# Tuning an antibody Fv against a Deinococcus sulfurtransferase

Target, a rhodanese-related sulfurtransferase from Deinococcus: MTDPASSPAAWPFGPDVTIVDIRAQELRFREPLEKLLANPVVPMSLERIEKKNHGLSGRVVVVCEVGLRSNVAAMYLRADGLDAEHLPGGARALRRDSLT

Starting Fv, numbered sequentially along each chain: VH: QVQLQESGPGLVKPSETLSLTCTVSGGSISSKLWSWVRQPPGKGLEWIGYILPGNLAFYNPSLKSRLTISVDMSKSQFSLTLSSATAADTAVYYCARLSHLGSSLVFDYWGQGTLVTVSS VL: DIVMTQSPLSLPVTPGEPASISCRSSQSLLEDDDKYGLAWYLQKPGQSPQLLIYLNSKRASGVPDRFSGSGSGTDFTLKISRVEAEDVGVYYCMQDLQFPLTFGQGTRLEIK

A model of the two together, with the target as the first chain:
Amino acid sequence: MTDPASSPAAWPFGPDVTIVDIRAQELRFREPLEKLLANPVVPMSLERIEKKNHGLSGRVVVVCEVGLRSNVAAMYLRADGLDAEHLPGGARALRRDSLT
Amino acid sequence: QVQLQESGPGLVKPSETLSLTCTVSGGSISSKLWSWVRQPPGKGLEWIGYILPGNLAFYNPSLKSRLTISVDMSKSQFSLTLSSATAADTAVYYCARLSHLGSSLVFDYWGQGTLVTVSS
Amino acid sequence: DIVMTQSPLSLPVTPGEPASISCRSSQSLLEDDDKYGLAWYLQKPGQSPQLLIYLNSKRASGVPDRFSGSGSGTDFTLKISRVEAEDVGVYYCMQDLQFPLTFGQGTRLEIK
């Protein structure tokens, strides 16, 4: 379910950013962010971001499960010149709010 | 082989600024996360903060209001300043590299540590 | 902040015997897919800390296989199958689930 009208209250970034999902593939498939948000979602690894092997541009928000690793990833992307932020509390917090 | 070495005054007066420098050798300082960790005498370890060169620092909230971490790329050094020092800031200070192992964030290289005493 | 609590704080061990150190977190350290954001460090006398275990159960490079980590949720254990004299020091658990990174208070392992 990707209905924008049901966007979780914990998503402060609006529709005009690309989500960079750095969670493991199994979790990305089991709990896809596409069911929670209408934003474009690009899978990526923290390792590729650290090594500047990412190809990302524009305004992005990095998401991991709990918010720690995405904070680090966003710092790497900002050092590469992107307008990058991370979601505090990660996808877990997003799912928690979407159930209430 | 990456090596880290702390330097700076071992004695700081109360209310003054504690300042330390870590010199990184045997590897590039760029594109790595560089951190400070401290250990009060006879006590455990406390993470202080880290910096990614490019002026992107992240601080422990308990210290954030007094803390600055900075990098000098030309000298291959990163530094710590902690203003308004008190006796509670007496500790061995370590610089360390923060690295990813899989999804884990760990300290893989440490300096030797330097004792800083905050006393009259 | 996630509080990390270790027990025992002091652990005297006879050489050649096993040792077990407990670490408890104030909240689950589960990150994803049965991965726990927990590491163990050893600080030998007069030395800087060194990484022993990351992701709860994976040994860092060069760490002997007598060291193993296990646990889940909020309860974690470091085991040494046969303690050697070089294992003396203070053992710290650390969580890397949330910032700030936090350590347990340490367990001092001594040979009796």
């Amino acid at each position: 379910m990707t209905d924008p009208a049901s966007s979780p209250a914990a998503w402060p970034f609006g529709p005009d950013v690309t989500i960079v999902d750095i969670r493991a593939q199994e979790l990305r498939f089991r709990e896809p962010l596409e069911k929670l948000l209408a934003n474009p979602v690009v899978p990526m690894s923290l390792e590729r971001i650290e090594k500047k092997n990412h190809g990302l541009s524009g305004r992005v928000v990095v998401v991991c499960e709990v918010g720690l690793r995405s904070n680090v990833a966003a710092m790497y992307l900002r050092a590469d010149g992107l307008d990058a932020e991370h979601l505090p509390g990660g996808a877990r917090a997003l799912r928690r709010d979407s159930l209430t | 082989q990456v090596q880290l070495q702390e330097s700076g005054p071992g004695l700081v007066k109360p209310s003054e600024t504690l300042s330390l420098t870590c010199t990184v050798s045997g590897g590039s300082i760029s594109s790595k996360l560089w951190s400070w960790v401290r250990q009060p005498p006879g006590k455990g370890l406390e993470w202080i903060g880290y910096i990614l060169p490019g002026n992107l620092a992240f601080y422990n909230p308990s210290l954030k209001s007094r803390l600055t971490i900075s990098v000098d790329m030309s000298k291959s050094q990163f530094s710590l300043t902690l203003s308004s020092a008190t006796a509670a800031d007496t500790a061995v200070y370590y610089c360390a590299r923060l690295s990813h192992l899989g999804s884990s964030l760990v300290f893989d290289y440490w300096g030797q540590g330097t004792l800083v005493t905050v006393s009259s | 902040d996630i509080v990390m609590t270790q027990s025992p704080l002091s652990l005297p061990v006879t050489p050649g015997e096993p040792a077990s150190i407990s670490c408890r977190s104030s909240q689950s350290l589960l990150e994803d897919d049965d991965k726990y954001g927990l590491a163990w460090y050893l600080q030998k006398p007069g030395q800087s800390p060194q990484l022993l275990i990351y992701l709860n159960s994976k040994r860092a490079s060069g760490v002997p296989d007598r060291f193993s980590g296990s646990g889940s949720g909020t309860d974690f254990t470091l085991k040494i199958s046969r303690v050697e004299a070089e294992d003396v020091g203070v053992y710290y658990c650390m969580q890397d689930l949330q910032f700030p990174l936090t350590f347990g208070q340490g367990t001092r392992l001594e040979i009796k």

All structures and binding outcomes here come from a model's assessment of each variant's interface, not from measurement.

## 1. VL D32->G

What happens when this CDR-L1 aspartate loses its side chain?

Prediction: The variant ranks far worse than the starting design, which remains the working design. D32 only grazes target R23, A24 and L27, yet with glycine the model cannot place the Fv reliably. Such light contacts do not explain the drop, though added loop flexibility might.

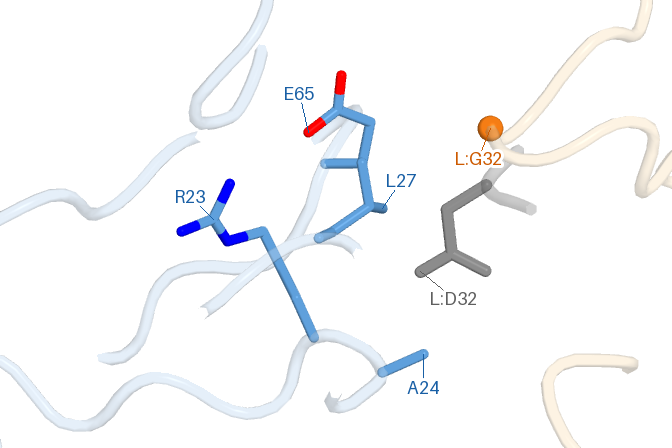
VL D32->G beside target R23, A24, L27 and E65, with the old side chain gray, the new one orange and target residues blue. Throughout, dashed lines are the polar contacts of just the one model drawn; the text follows the consensus of the predictions, so the two can differ.

## 2. VL G37->Y

How does tyrosine fare in place of this CDR-L1 glycine?

Prediction: Predicted affinity falls sharply, and the change is dropped. G37 has no consistent contact with the target, and the tyrosine variant has no dependable docking. The ring may crowd neighboring loops, or the backbone may need glycine's freedom.

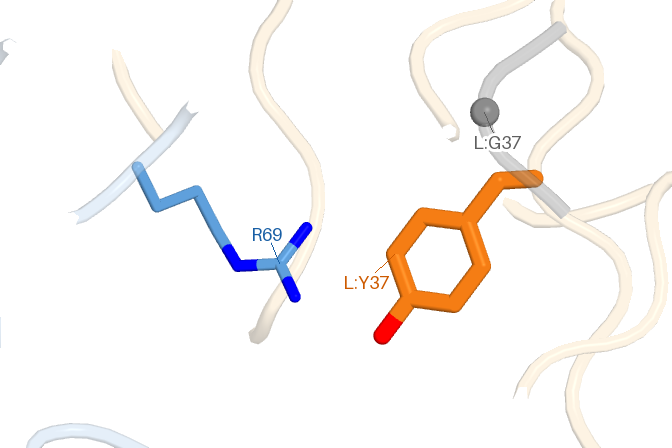
VL G37->Y near target R69.

## 3. VL L101->V

What does a shorter hydrophobic side chain do here in CDR-L3?

Prediction: The calculation disfavors it, so leucine stays. L101 brushes target L68, in a helix, while the valine variant's placement is uncertain. Leucine's reach may help enclose that hydrophobic side chain.

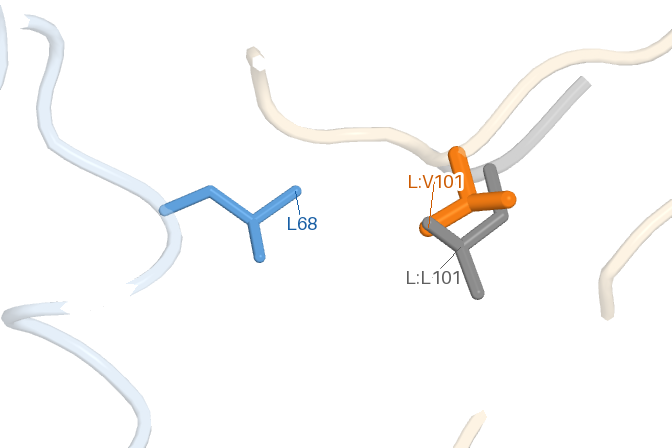
VL L101->V next to target L68.

## 4. VH S103->Y

What follows from an aromatic ring at this CDR-H3 position?

Prediction: The ranking holds about level, and serine is kept. S103 lies against target R69 and makes a backbone hydrogen bond with it. Tyrosine loses the bond but rests against both R69 and A24, possibly an even trade.

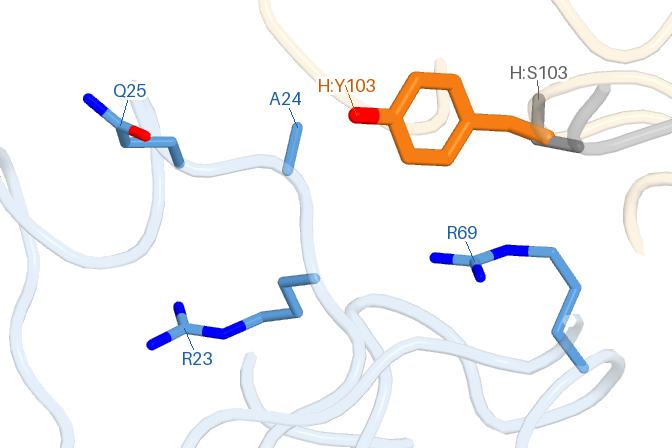
VH S103->Y with target R23, A24, Q25 and R69.

## 5. VL D33->N

What comes of removing this charge from CDR-L1?

Prediction: Expected binding is about the same, so aspartate remains. D33 forms a salt bridge with target R30 but sits near the like-charged E26. Asparagine gives up the bridge and instead touches and hydrogen-bonds to E26. Lost attraction and relieved repulsion may cancel.

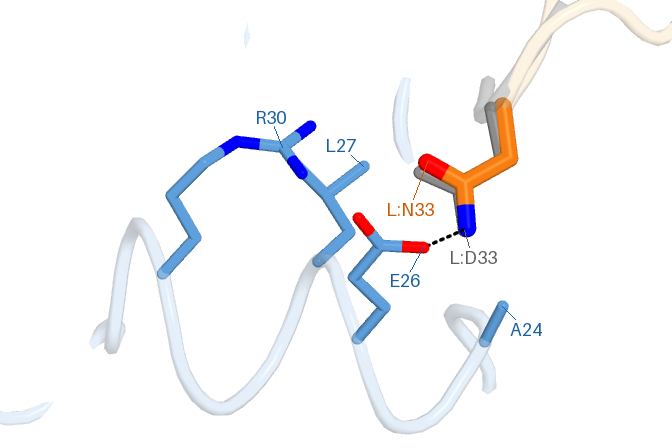
VL D33->N among target A24, E26, L27 and R30.

## 6. VH F58->T

How does a small polar residue compare with phenylalanine in CDR-H2?

Prediction: The variant ranks far better and becomes the working design. Both residues only skim target N71 and M75, so the contact differences lie elsewhere in the loop. VH L56 leaves target M75, R78 and A79, while VH N55 settles against M75 and hydrogen-bonds to its backbone and to R78. Removing the ring plausibly lets the loop present a better polar partner to this helix.

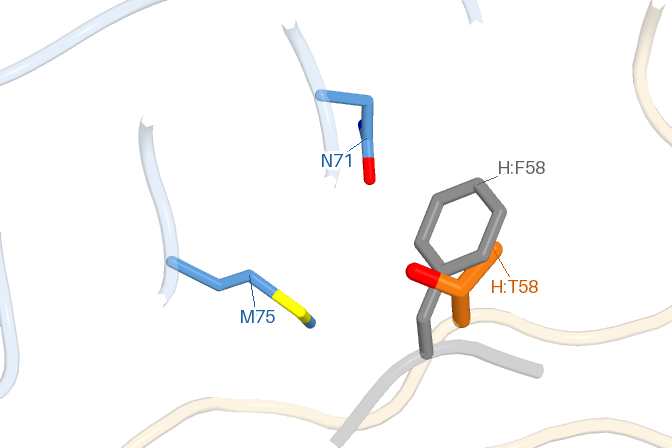
VH F58->T beside target N71 and M75.

## 7. VH L105->N

What is the effect of an amide at this CDR-H3 leucine?

Prediction: A weaker binder is expected, and the change is set aside. In the working design, L105 lightly touches target L68 and V72. Asparagine sits more closely against L68, and VL D33 meets target E26. The likely cost is a polar group facing nonpolar side chains that offer it no hydrogen bonds.

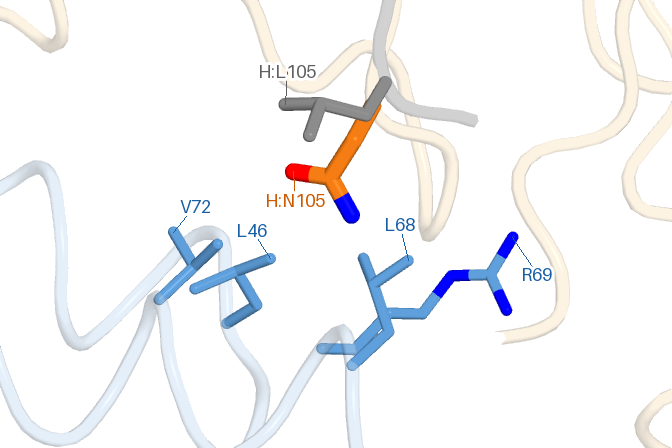
VH L105->N with target L46, L68, R69 and V72.

## 8. VL L101->K

How does lysine do at this CDR-L3 site?

Prediction: It ranks worse, leaving the working design unchanged. Lysine, like leucine, just reaches target L68, and VH L105 gains contact with that residue. The contacts give no clear cause. Since valine is also disfavored, the site may need both leucine's shape and its nonpolar character.

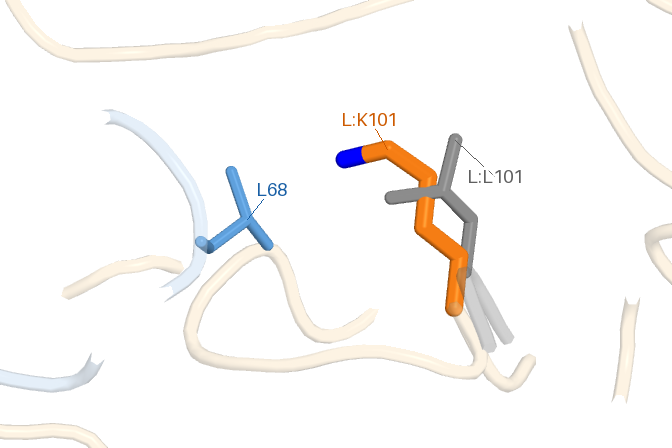
VL L101->K next to target L68.

## 9. VH L33->N

What happens when this CDR-H1 leucine becomes polar?

Prediction: The calculation strongly disfavors the change, so L33 is retained. Leucine has only glancing contact with target V72 and Y76, but the asparagine variant yields no trustworthy complex. Leucine may help shield this hydrophobic patch or support adjacent loops.

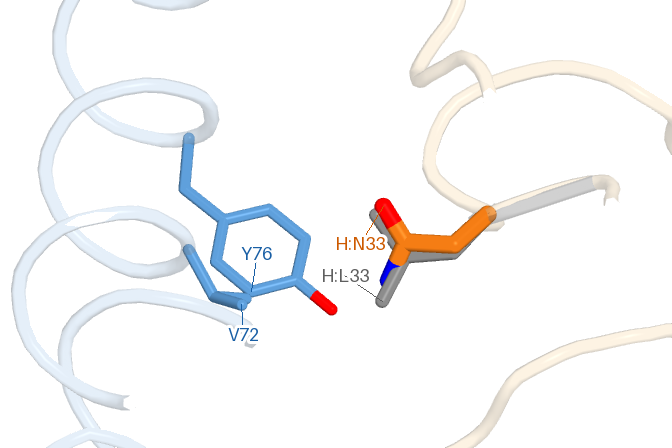
VH L33->N laid onto the earlier design's pose, with target V72 and Y76.

## 10. VH S103->D

What does a negative charge do at this CDR-H3 position?

Prediction: Predicted affinity scarcely moves, and serine stays. The backbone hydrogen bond from S103 to target R69 gives way to simple contact between aspartate and R69. No salt bridge appears, a reminder that neighboring opposite charges need not pair.

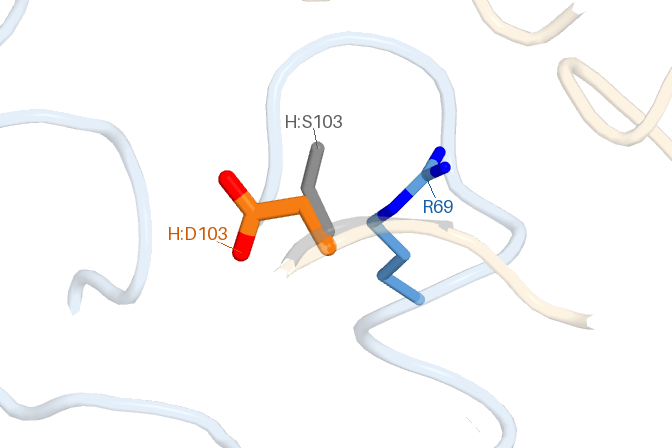
VH S103->D beside target R69.

## 11. VL L97->V

What results from trimming this CDR-L3 leucine?

Prediction: The two rank about equally, so the change is not adopted. Either side chain nestles against V66 in a target loop, and the variant adds contact between VH L105 and target L68. The smaller hydrophobic residue seems sufficient here.

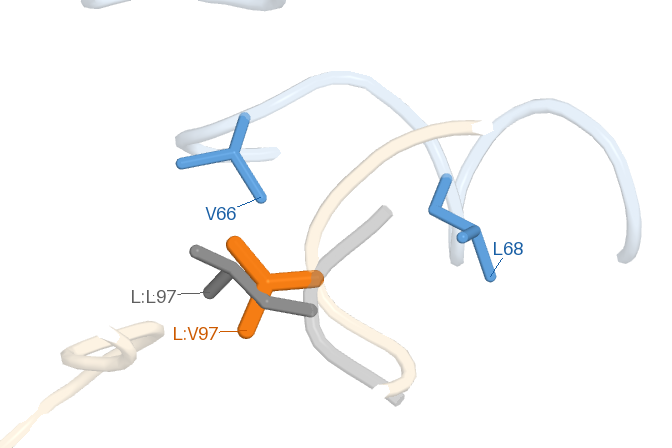
VL L97->V with target V66 and L68.

## 12. VH S31->N

How does asparagine compare with serine in CDR-H1?

Prediction: Predicted affinity rises, and N31 joins T58 in the working design. Serine hardly reaches target K52 and Y76. Asparagine lies against Y76 and hydrogen-bonds to the backbone of E50, while VH L105 gains contact with target L68. The longer polar side chain probably spans a gap that serine leaves open.

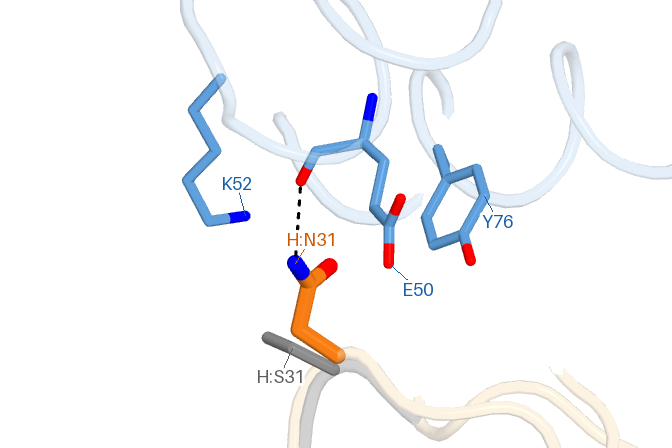
VH S31->N near target E50, K52 and Y76.

## 13. VH H100->R

What does arginine do in place of this CDR-H3 histidine?

Prediction: A stronger binder is expected, and R100 is carried forward. Histidine touches target L46, E50 and Y76, hydrogen-bonding to Y76. Arginine trades the Y76 contacts for contact with E47 and a salt bridge to E50, while staying against L46. Its reach and positive charge appear to suit this acidic patch, despite the like-charged target K51 nearby.

Other contacts shift too. VH Y50, VL E31 and VL L101 gain contact with target V72, E65 and L68, respectively. VH N31 loses its bond to E50, and VH L33 and S103 ease away from target Y76 and R69.

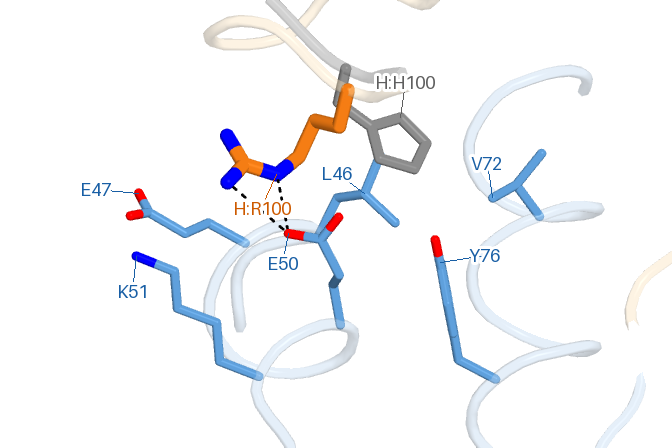
VH H100->R among target L46, E47, E50, K51, V72 and Y76.

## 14. VH S103->D

How does this aspartate fare alongside VH N31 and R100?

Prediction: The calculation again shows no real preference, and serine is kept. Both residues now merely brush target R69, and the variant restores contact between VH L33 and target Y76. With tyrosine also neutral, side-chain identity seems to matter little here.

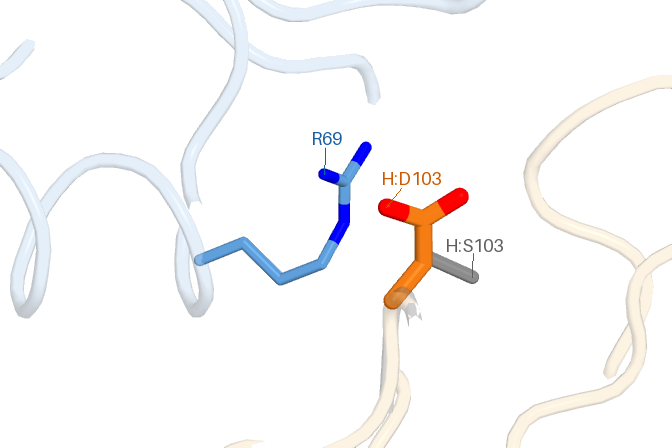
VH S103->D near target R69.

## 15. VL D32->G

What does this glycine do in the current working design?

Prediction: It ranks about the same, so D32 stays. Aspartate now touches target A24 and forms a salt bridge with R69, whereas glycine only skirts A24, E26 and L27. VH N31 loses contact with target Y76, and VL E31 with E65 and R69. In exchange, VH L105 meets target L46 and R69, and VL S28 makes a backbone hydrogen bond with R92. The same change ranks far worse in trial 1, so the improved VH contacts may now hold the pose without this side chain.

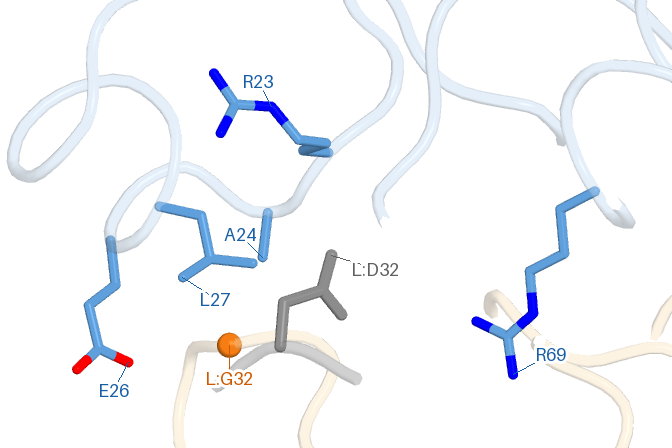
VL D32->G with target R23, A24, E26, L27 and R69.

## What this target wants

The best design overall carries VH S31->N, F58->T and H100->R, and is expected to be a far stronger binder than the start.

Its sequence: VH: QVQLQESGPGLVKPSETLSLTCTVSGGSISNKLWSWVRQPPGKGLEWIGYILPGNLATYNPSLKSRLTISVDMSKSQFSLTLSSATAADTAVYYCARLSRLGSSLVFDYWGQGTLVTVSS VL: DIVMTQSPLSLPVTPGEPASISCRSSQSLLEDDDKYGLAWYLQKPGQSPQLLIYLNSKRASGVPDRFSGSGSGTDFTLKISRVEAEDVGVYYCMQDLQFPLTFGQGTRLEIK

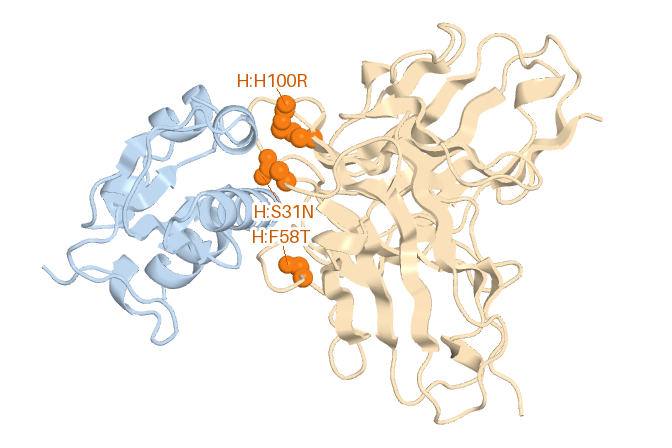
The whole final complex, with the target pale blue, the binder pale orange and side chains that differ from the start as orange spheres.

The predictions favor a nonpolar center. Target V66, L68, V72, M75 and Y76 are covered by VH L33, Y50, L52 and L105 and by VL L97, F99 and L101. Avoid asparagine at VH 33 or 105, valine or lysine at VL 101, and tyrosine at VL 37. Even a lightly contacting residue can matter.

Around that center, they favor well-placed polar groups. Threonine at VH 58 brings the largest predicted gain. In the final model it joins VH Y50 in hydrogen-bonding to target N71, while VH N55 bonds to M75's backbone and R78. Asparagine at VH 31 reaches target Y76, and arginine at VH 100 pairs with E50.

On the VL side, acidic E31 and D32 pair with target R69, and L30 makes a backbone hydrogen bond with R92, though D32 appears dispensable once the VH changes are present. VH 103, VL 33 and VL 97 tolerate the substitutions tried, with no predicted gain.